# Design review: a minibinder against a Bacillaceae adhesin

The starting design is a 71-residue minibinder that sits against an adhesin from Bacillaceae, mainly by pairing its strands with the target's.

Target sequence, possibly a single domain of the adhesin: MYITDEAKQLLEKSGVVGIRLYTVPNSNDGPQIALAIDEPHEFDRVQTIKGIKVAFDPSVTGTEILTLDKEENENGVGLVLTGPGSYS

Starting binder: RRFILKTPSIENKKNFEYFYKSEDYYGYKGYATVTDENGKEYELPAIFEYEKKDGEERTALYFKGLEELLQ

Structure prediction before any mutation:
Amino acid sequence: MYITDEAKQLLEKSGVVGIRLYTVPNSNDGPQIALAIDEPHEFDRVQTIKGIKVAFDPSVTGTEILTLDKEENENGVGLVLTGPGSYS
Amino acid sequence: RRFILKTPSIENKKNFEYFYKSEDYYGYKGYATVTDENGKEYELPAIFEYEKKDGEERTALYFKGLEELLQ
Repeated sequence: MYITDEAKQLLEKSGVVGIRLYTVPNSNDGPQIALAIDEPHEFDRVQTIKGIKVAFDPSVTGTEILTLDKEENENGVGLVLTGPGSYS
Repeated sequence: RRFILKTPSIENKKNFEYFYKSEDYYGYKGYATVTDENGKEYELPAIFEYEKKDGEERTALYFKGLEELLQ
């Protein structure tokens, strides 16, 4: 998993000590990865990436190709997780 | 260090409500919590979006008014 300088700066300015990746149901394919800014859960695997603590729910896989970036639009400023789409 | 931003997962329905879904896009809206250095809590409108387009997946979490609050 990659984290851009822009995403890192936003997290640090917000006082965020870490983020959490988890899964939600997807009716078309397997579970889909989602993002929260929250404390690690009991069984999360925690890794430091670009100085940011990232907690992975046990259900989360395939994160090596993902990039966390900063984006701003009419909804506000945010964190965006992108990668190649797949139905696996 | 002066603020602590938190957002719960979208599976916690008390903080997010579903507002839109299609085959390749869905979104939830709710609130994130920001706690300042004095322990005062603020709520910011937050939006979770998922989109799949042109062979790429993206998951986004936006906060309205966050940069104004952080100064």

All structures and binding effects described here are computed, and however plausible, none has been measured.

The binder's sixth strand runs alongside the target, with Glu57, Thr59, Leu61 and Phe63 making backbone hydrogen bonds to target Gly83, Leu81, Leu79 and Val77, respectively. Between them, Arg58 forms a salt bridge with target Glu71, and Tyr62 hydrogen-bonds to target Glu71 and Asn73. In the first strand, Leu5 and Thr7 pair with target Ser14 and Ile37. The following loop rests on target Tyr22 and Val24, while the binder's helix covers target Val77. Throughout, residues belong to the binder unless marked as the target's.

Each trial is compared with the reference, the best design so far, which is initially the starting design.

## Trial 1

The p.Ile10Val, p.Tyr50Met and p.Glu57Met variant shows better predicted binding. Met50, in the fifth strand, keeps the contact with target Gln32 and adds target Val24, which the shortened loop residue Val10 also touches. Met57 retains its backbone bond and reaches target Gln32, whose hydrogen bond shifts from Tyr26 to Thr59. Flexible, uncharged side chains may suit this patch, though no substitution is tested alone. All three enter the reference.

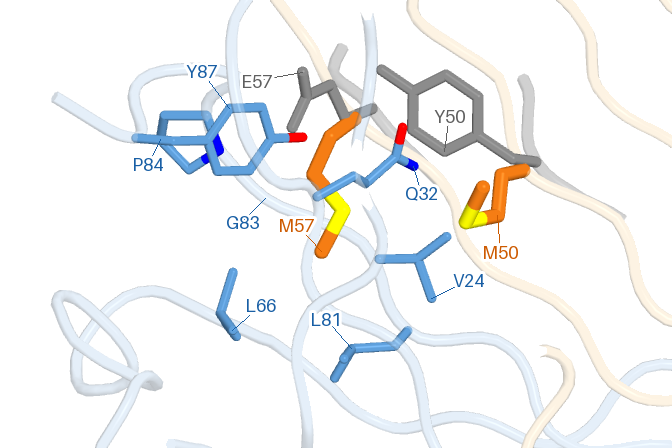
Substitutions p.Glu57Met and p.Tyr50Met near target Val24, Gln32 and Gly83, with old side chains gray, new ones orange and target residues blue. The close-ups each come from a single predicted structure, whose polar contacts are dashed; the discussion ignores those that don't recur across predictions.

## Trial 2

The binder bearing p.Met57Ser and p.Arg58Trp is predicted to stick to the target far worse than the reference. In the reference, Met57 lies against target Gln32 and Gly85, while Arg58 reaches across target Val80 and Thr82 to its salt bridge. The variant cannot be placed reliably, so its contacts are unknown. Removing both packing and charge from the sixth strand is a plausible cause.

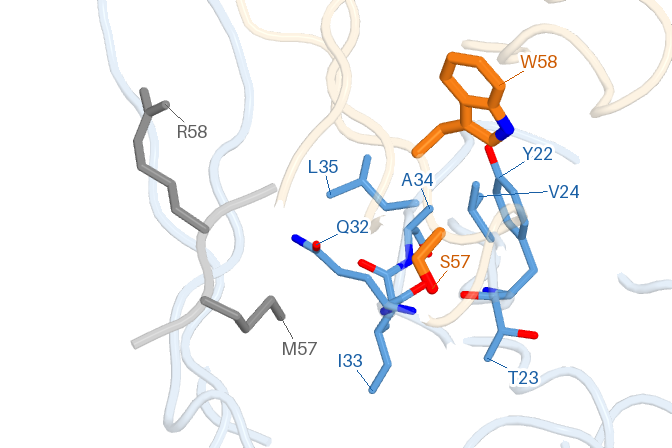
Substitutions p.Met57Ser and p.Arg58Trp overlaid on the reference pose, with target Tyr22, Gln32 and Ala34.

## Trial 3

With p.Thr7Trp, p.Pro8Val and p.Phe63Ser installed, the design is expected to prove a greatly inferior binder. Ser63 keeps its backbone pairing but loses the ring's contact with target Ile37. Trp7 leans on that isoleucine, giving up threonine's side-chain hydrogen bond, and loop residue Val8 finds no lasting partner. Lost hydrophobic cover, crowding or a looser loop could each contribute.

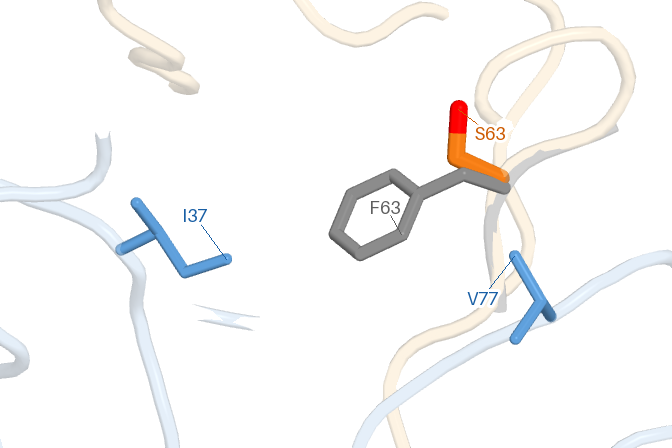
Substitution p.Phe63Ser beside target Ile37 and Val77.

## Trial 4

The binder is altered by p.Ser9Trp, p.Glu11Tyr, p.Phe48Trp and p.Glu56Asn. Its modelled grip stays about as it was. In the loop, Trp9 meets target Tyr22 as serine does, and Tyr11 settles on target Tyr22 and Val24, while Val10 leaves the latter. Trp48 trades packing on target Ala34 for a hydrogen bond to the backbone of target Leu35, and position 56 remains peripheral. Gains and losses appear to cancel, and the reference stands.

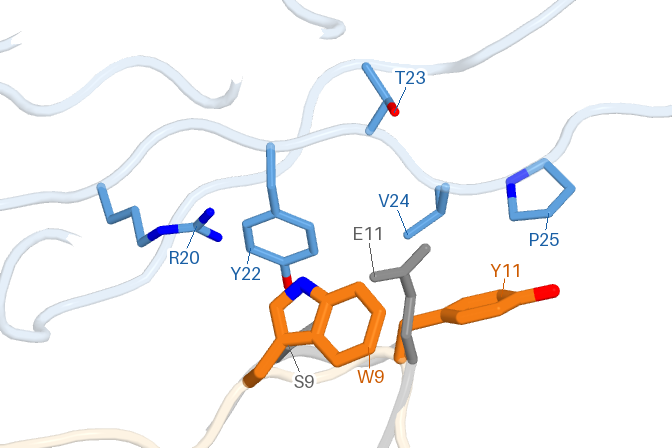
Substitutions p.Glu11Tyr and p.Ser9Trp beside target Arg20, Tyr22 and Val24.

## Trial 5

The computed interaction between the target and the p.Lys6Val, p.Ser9Met and p.Phe48Val variant is essentially unaffected. Val6 forfeits a salt bridge with target Asp38, and Val48 no longer reaches target Ala34. Met9 stays on target Tyr22 and extends to target His41. Either the lost contacts matter little or the new ones compensate. Nothing is carried forward.

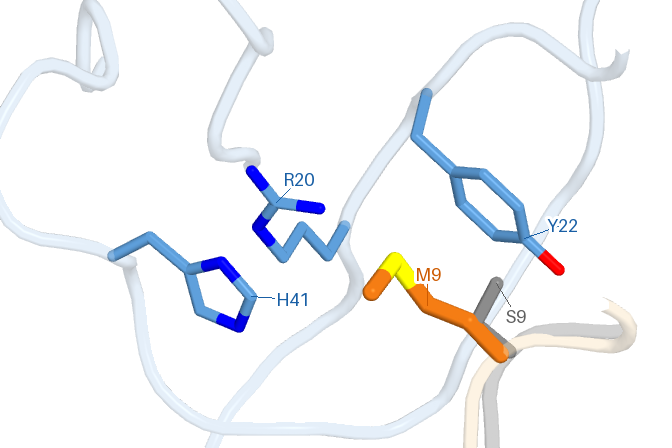
Substitution p.Ser9Met with target Arg20, Tyr22 and His41.

## Trial 6

The p.Thr7Asp and p.Thr59Leu variant shows much poorer predicted binding. Asp7 abandons its pairing with target Ile37 and bonds to target Tyr22, from which Ser9 and Val10 detach. Leu59 preserves strand pairing but has no hydroxyl to bond with target Gln32 or the backbone of target Ile33. The damage may come from either site or both.

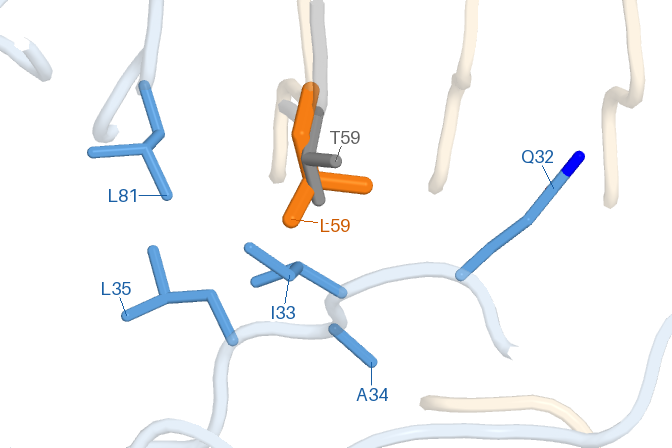
Substitution p.Thr59Leu among target Gln32, Ile33, Ala34 and Leu81.

## Trial 7

The binder bearing p.Glu11Phe and p.Arg58Leu is expected to hold the target less well than the reference. Phe11 gains packing on target Tyr22 and Val24. Leu58 keeps only target Thr82, losing target Gln32, Val80 and the Glu71 salt bridge. Since an aromatic residue at position 11 is tolerated in trial 4, the missing arginine is the likelier cause.

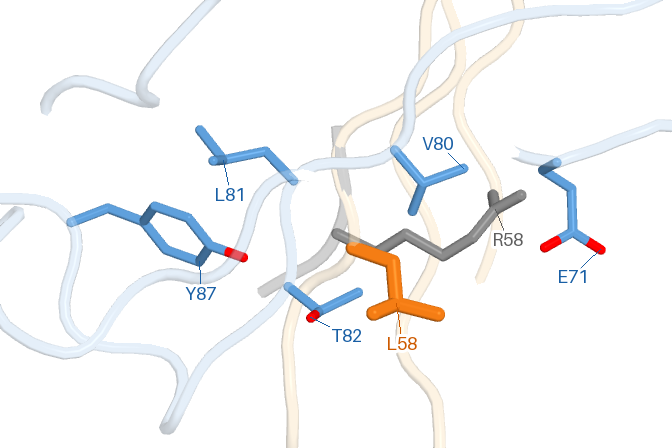
Substitution p.Arg58Leu near target Glu71, Val80 and Thr82.

## Trial 8

With p.Ser9Leu, p.Glu49Tyr, p.Met57Thr and p.Arg58Tyr installed, the design is predicted to be an inferior binder. Contacts at positions 9 and 49 hardly change, while Thr57 retains only its backbone bond. Tyr58 still covers target Val80 and Thr82 but offers no charge to target Glu71. This suggests that packing alone cannot replace arginine, although the shorter residue at 57 may share the blame.

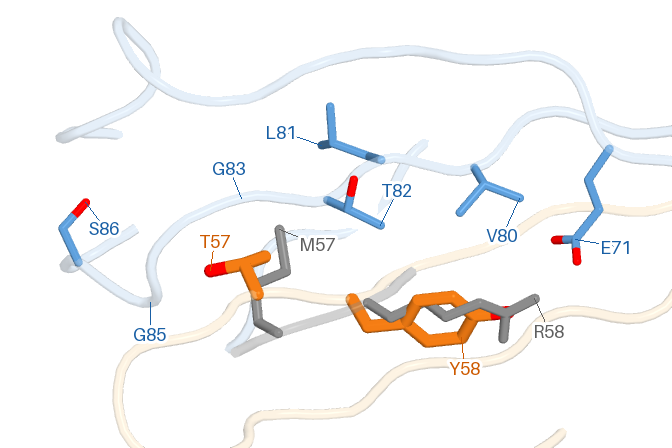
Substitutions p.Met57Thr and p.Arg58Tyr with target Glu71, Val80, Thr82 and Gly83.

## Trial 9

The binder's helix is altered by p.Leu66Phe and p.Glu67His. Its predicted grip is thereby loosened. Phe66 keeps target Val77 and adds target Leu10 and Ser14. His67 removes a negative charge near target Glu72, but also loses touch with target Val77. These changes look mostly favorable, so the contacts do not readily explain the result.

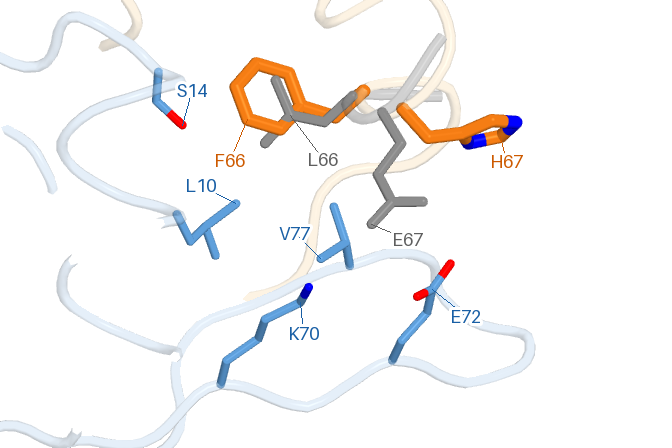
Substitutions p.Leu66Phe and p.Glu67His near target Leu10, Ser14, Glu72 and Val77.

## Trial 10

The modelled interaction between the target and the p.Thr7Asp, p.Met57Ile, p.Thr59Leu and p.Tyr62Phe variant suffers. Asp7 again loses its pairing with target Ile37, and Leu59 again lacks threonine's side-chain bonds. Phe62 exchanges hydrogen bonds to target Glu71 and Asn73 for wider packing, while Ile57 reaches target Leu66. The drop is smaller than in trial 6, so the substitutions at 57 and 62 may together offset some harm.

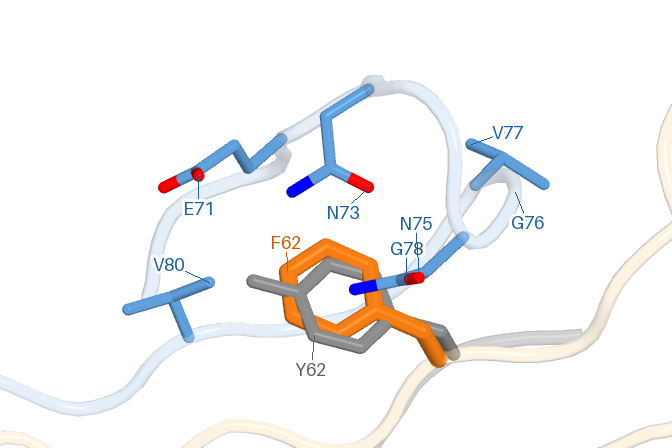
Substitution p.Tyr62Phe beside target Glu71, Asn73, Asn75 and Val77.

## Trial 11

The p.Phe3Leu, p.Ser9Pro and p.Met57Ile variant shows roughly unchanged predicted binding. Leu3 adds a first-strand backbone bond to target Gly15, whereas Pro9 only grazes target Tyr22. Ile57 stays paired with target Gly83, its side chain moving from target Gln32 and Gly85 to target Leu66. Another hydrophobic residue thus seems acceptable at 57, but the reference is retained.

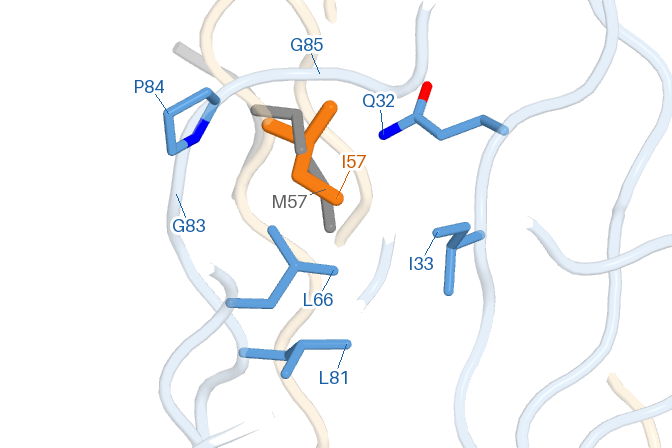
Substitution p.Met57Ile with target Gln32, Leu66, Leu81 and Gly83.

## Trial 12

The binder bearing p.Thr7Ala and p.Ser9Pro is predicted to stick to the target better than the reference. Ala7 loses the hydroxyl's hydrogen bond but keeps its backbone pairing with target Ile37 and now nestles against that residue. Pro9 rests on target Ala36 as well as Tyr22, and Leu5 regains its bond to target Ser14 and touches target Val16. Proline brings no net gain in trial 11, so the benefit may come from alanine or from the combination. Both join the reference.

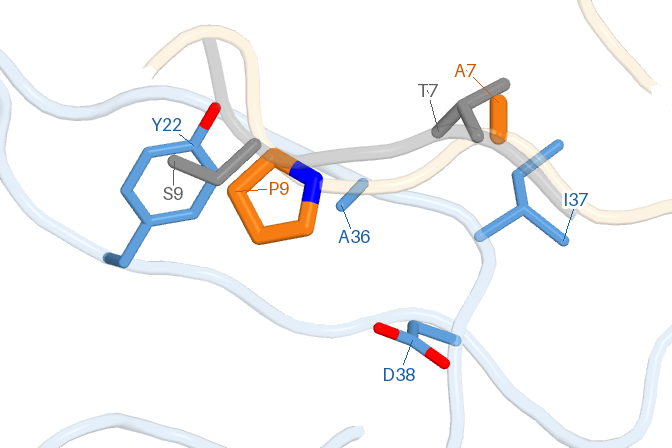
Substitutions p.Thr7Ala and p.Ser9Pro beside target Tyr22, Ala36, Ile37 and Asp38.

## Trial 13

With p.Ile4Asn, p.Gly55Gln, p.Met57Tyr and p.Arg58Gly installed, the design is expected to prove a far inferior binder. In the reference, Ile4 is marginal, Gly55 bonds to target Gly85, Met57 contacts target Leu81, and Arg58 pairs with target Glu71. No trustworthy arrangement emerges for the variant. Glycine at 58 removes the charge and probably weakens the strand, though its effect cannot be separated from the others.

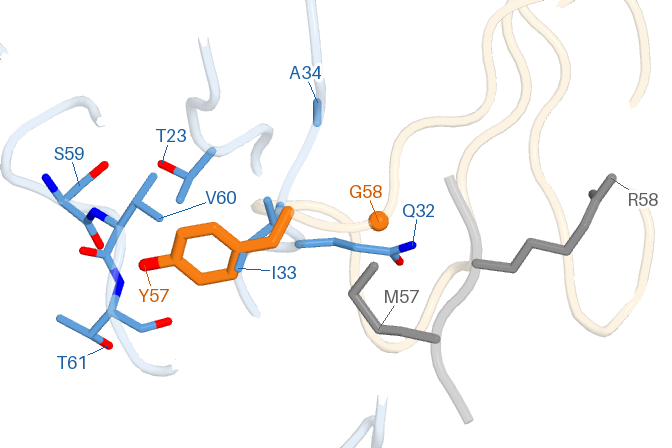
Substitutions p.Met57Tyr and p.Arg58Gly overlaid on the reference pose, with target Thr23, Gln32, Ile33 and Ala34.

## Trial 14

The binder is altered by p.Phe3Asn, p.Tyr26Gln, p.Glu56His and p.Phe63Tyr. Its computed hold on the target weakens. Gln26, in the third strand, loses tyrosine's hydrogen bond and packing with target Asn26. Asn3 gains a backbone bond to target Gly15, His56 stays peripheral, and Tyr63 reproduces phenylalanine's contacts. The loss at 26 may be responsible, as may an added hydroxyl near the nonpolar target Ile37.

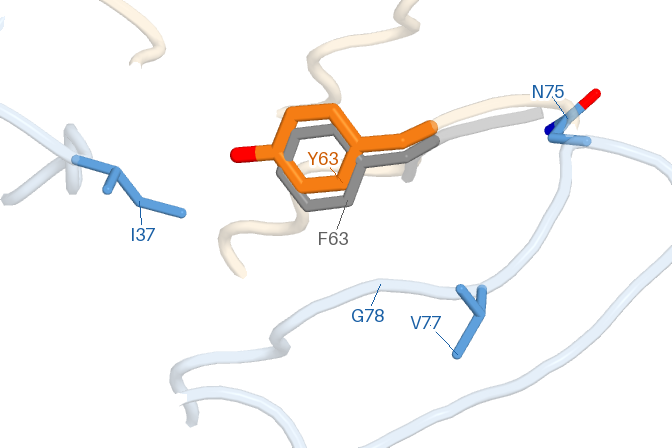
Substitution p.Phe63Tyr near target Ile37, Asn75 and Val77.

## Trial 15

The predicted interaction between the target and the p.Arg2Ser, p.Glu11Thr, p.Phe48Leu and p.Ala60Ser variant benefits. Strand residues Leu48 and Ser60 touch target Ala34 and Val80, respectively, just as their predecessors do, and loop positions 2 and 11 still make little or no contact. Pro9 gains target Asp38, while some contacts elsewhere lapse. The interface offers no clear explanation. All four substitutions pass into the reference.

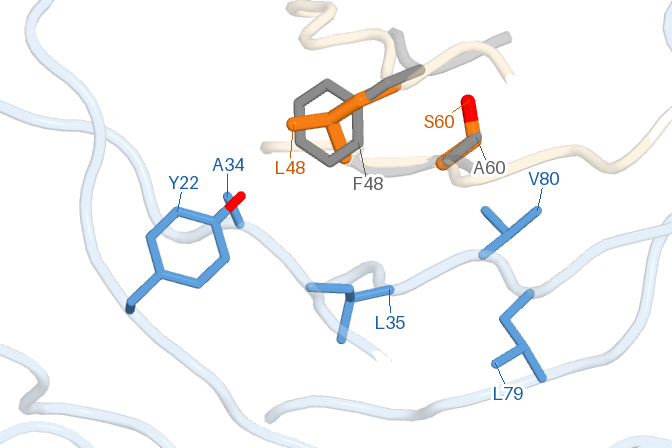
Substitutions p.Phe48Leu and p.Ala60Ser with target Ala34, Leu35, Leu79 and Val80.

## Trial 16

The p.Gly27Ile and p.Gln71Asn variant shows poorer predicted binding. Neither position, one in the third strand and one at the C-terminus, engages the target before or after. Yet Leu5, Ala7 and Pro9 lose packing on target Val16, Ile37 and Asp38, despite gains elsewhere. A branched side chain replacing glycine may act indirectly through the binder's fold.

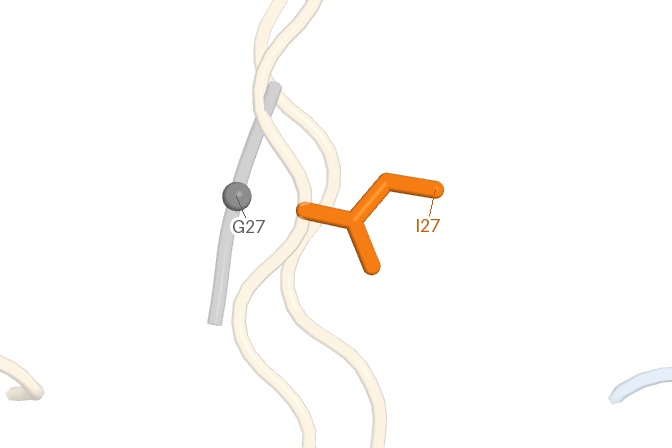
Substitution p.Gly27Ile, with no target residue near enough to draw.

## Trial 17

The binder bearing p.Leu5Ile, p.Glu49Lys and p.Arg58His is modelled as sticking less well than the reference. Ile5 loses the backbone bond to target Ser14 and the contact with target Val16, and Lys49 finds no partner. His58 keeps target Thr82 but loses target Val80 and the Glu71 salt bridge. Shorter and mostly neutral, histidine seems a poor stand-in for arginine, though the first strand may also contribute.

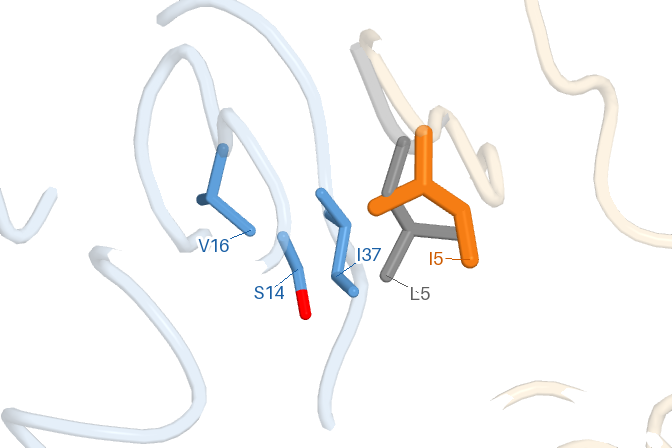
Substitution p.Leu5Ile beside target Ser14, Val16 and Ile37.

## Trial 18

With p.Tyr25Glu, p.Gly27Ile and p.Leu48Phe installed, the design is predicted to be an inferior binder. Positions 25 and 27 remain off the interface, and Phe48 meets target Ala34 as leucine does. Farther away, Glu67 loses its salt bridge to target Lys70 and its contact with target Val77. Ile27 recurs from trial 16, again suggesting an indirect effect, but the variant also reverses part of trial 15.

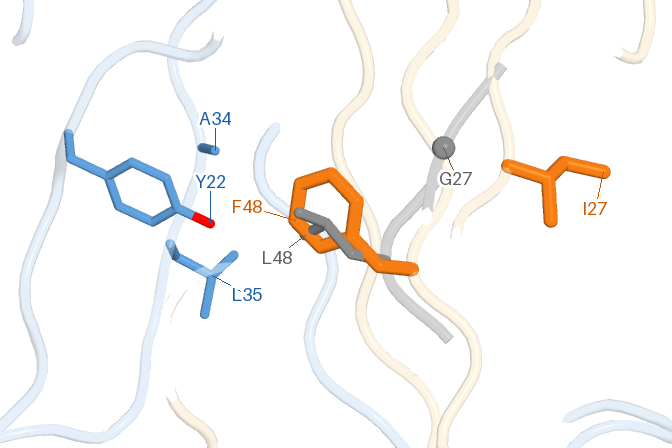
Substitutions p.Leu48Phe and p.Gly27Ile with target Tyr22, Ala34 and Leu35.

## The resulting design

The best design overall comes from trial 15 and is predicted to bind far better than the start. It combines p.Arg2Ser, p.Thr7Ala, p.Ser9Pro, p.Ile10Val, p.Glu11Thr, p.Phe48Leu, p.Tyr50Met, p.Glu57Met and p.Ala60Ser.

Final binder: RSFILKAPPVTNKKNFEYFYKSEDYYGYKGYATVTDENGKEYELPAILEMEKKDGEMRTSLYFKGLEELLQ

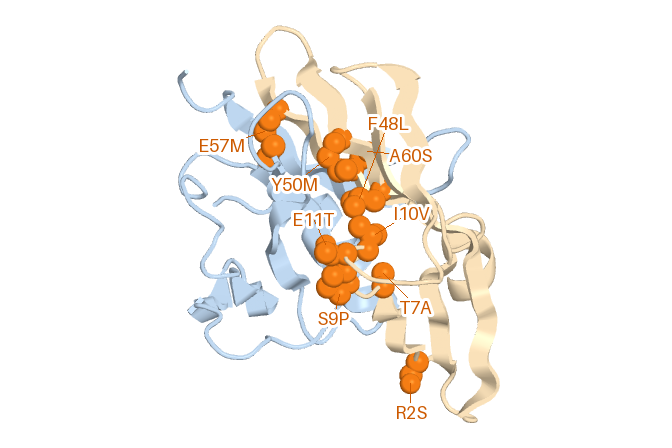
The final complex, with the target pale blue, the binder pale orange and side chains that differ from the start as orange spheres.

## What this target wants

The predictions favor a binder that pairs its sixth strand with target Val77 through Gly83 and its first strand with target Ser14 and Ile37. Because substitutions come in groups, individual side-chain preferences remain inferences.

The most consistent is arginine at 58, which combines packing on target Val80 and Thr82 with a charge for target Glu71. Around it, the models favor methionine or a similar hydrophobic residue at 57, hydrogen-bonding threonine at 59 and tyrosine at 62, and phenylalanine at 63. Along the first strand and its loop, they favor nonpolar Leu5, Ala7, Pro9 and Val10, with Leu48 and Met50 covering target Ala34, Val24 and Gln32 nearby.

The predictions argue against replacing Arg58, putting aspartate or tryptophan at 7, placing leucine at 59, changing Leu66 and Glu67 together to phenylalanine and histidine, or filling Gly27 with isoleucine. Larger side chains at 9 and 11 bring no evident gain in predicted binding, which fares best with compact packing that leaves the backbone pairing intact.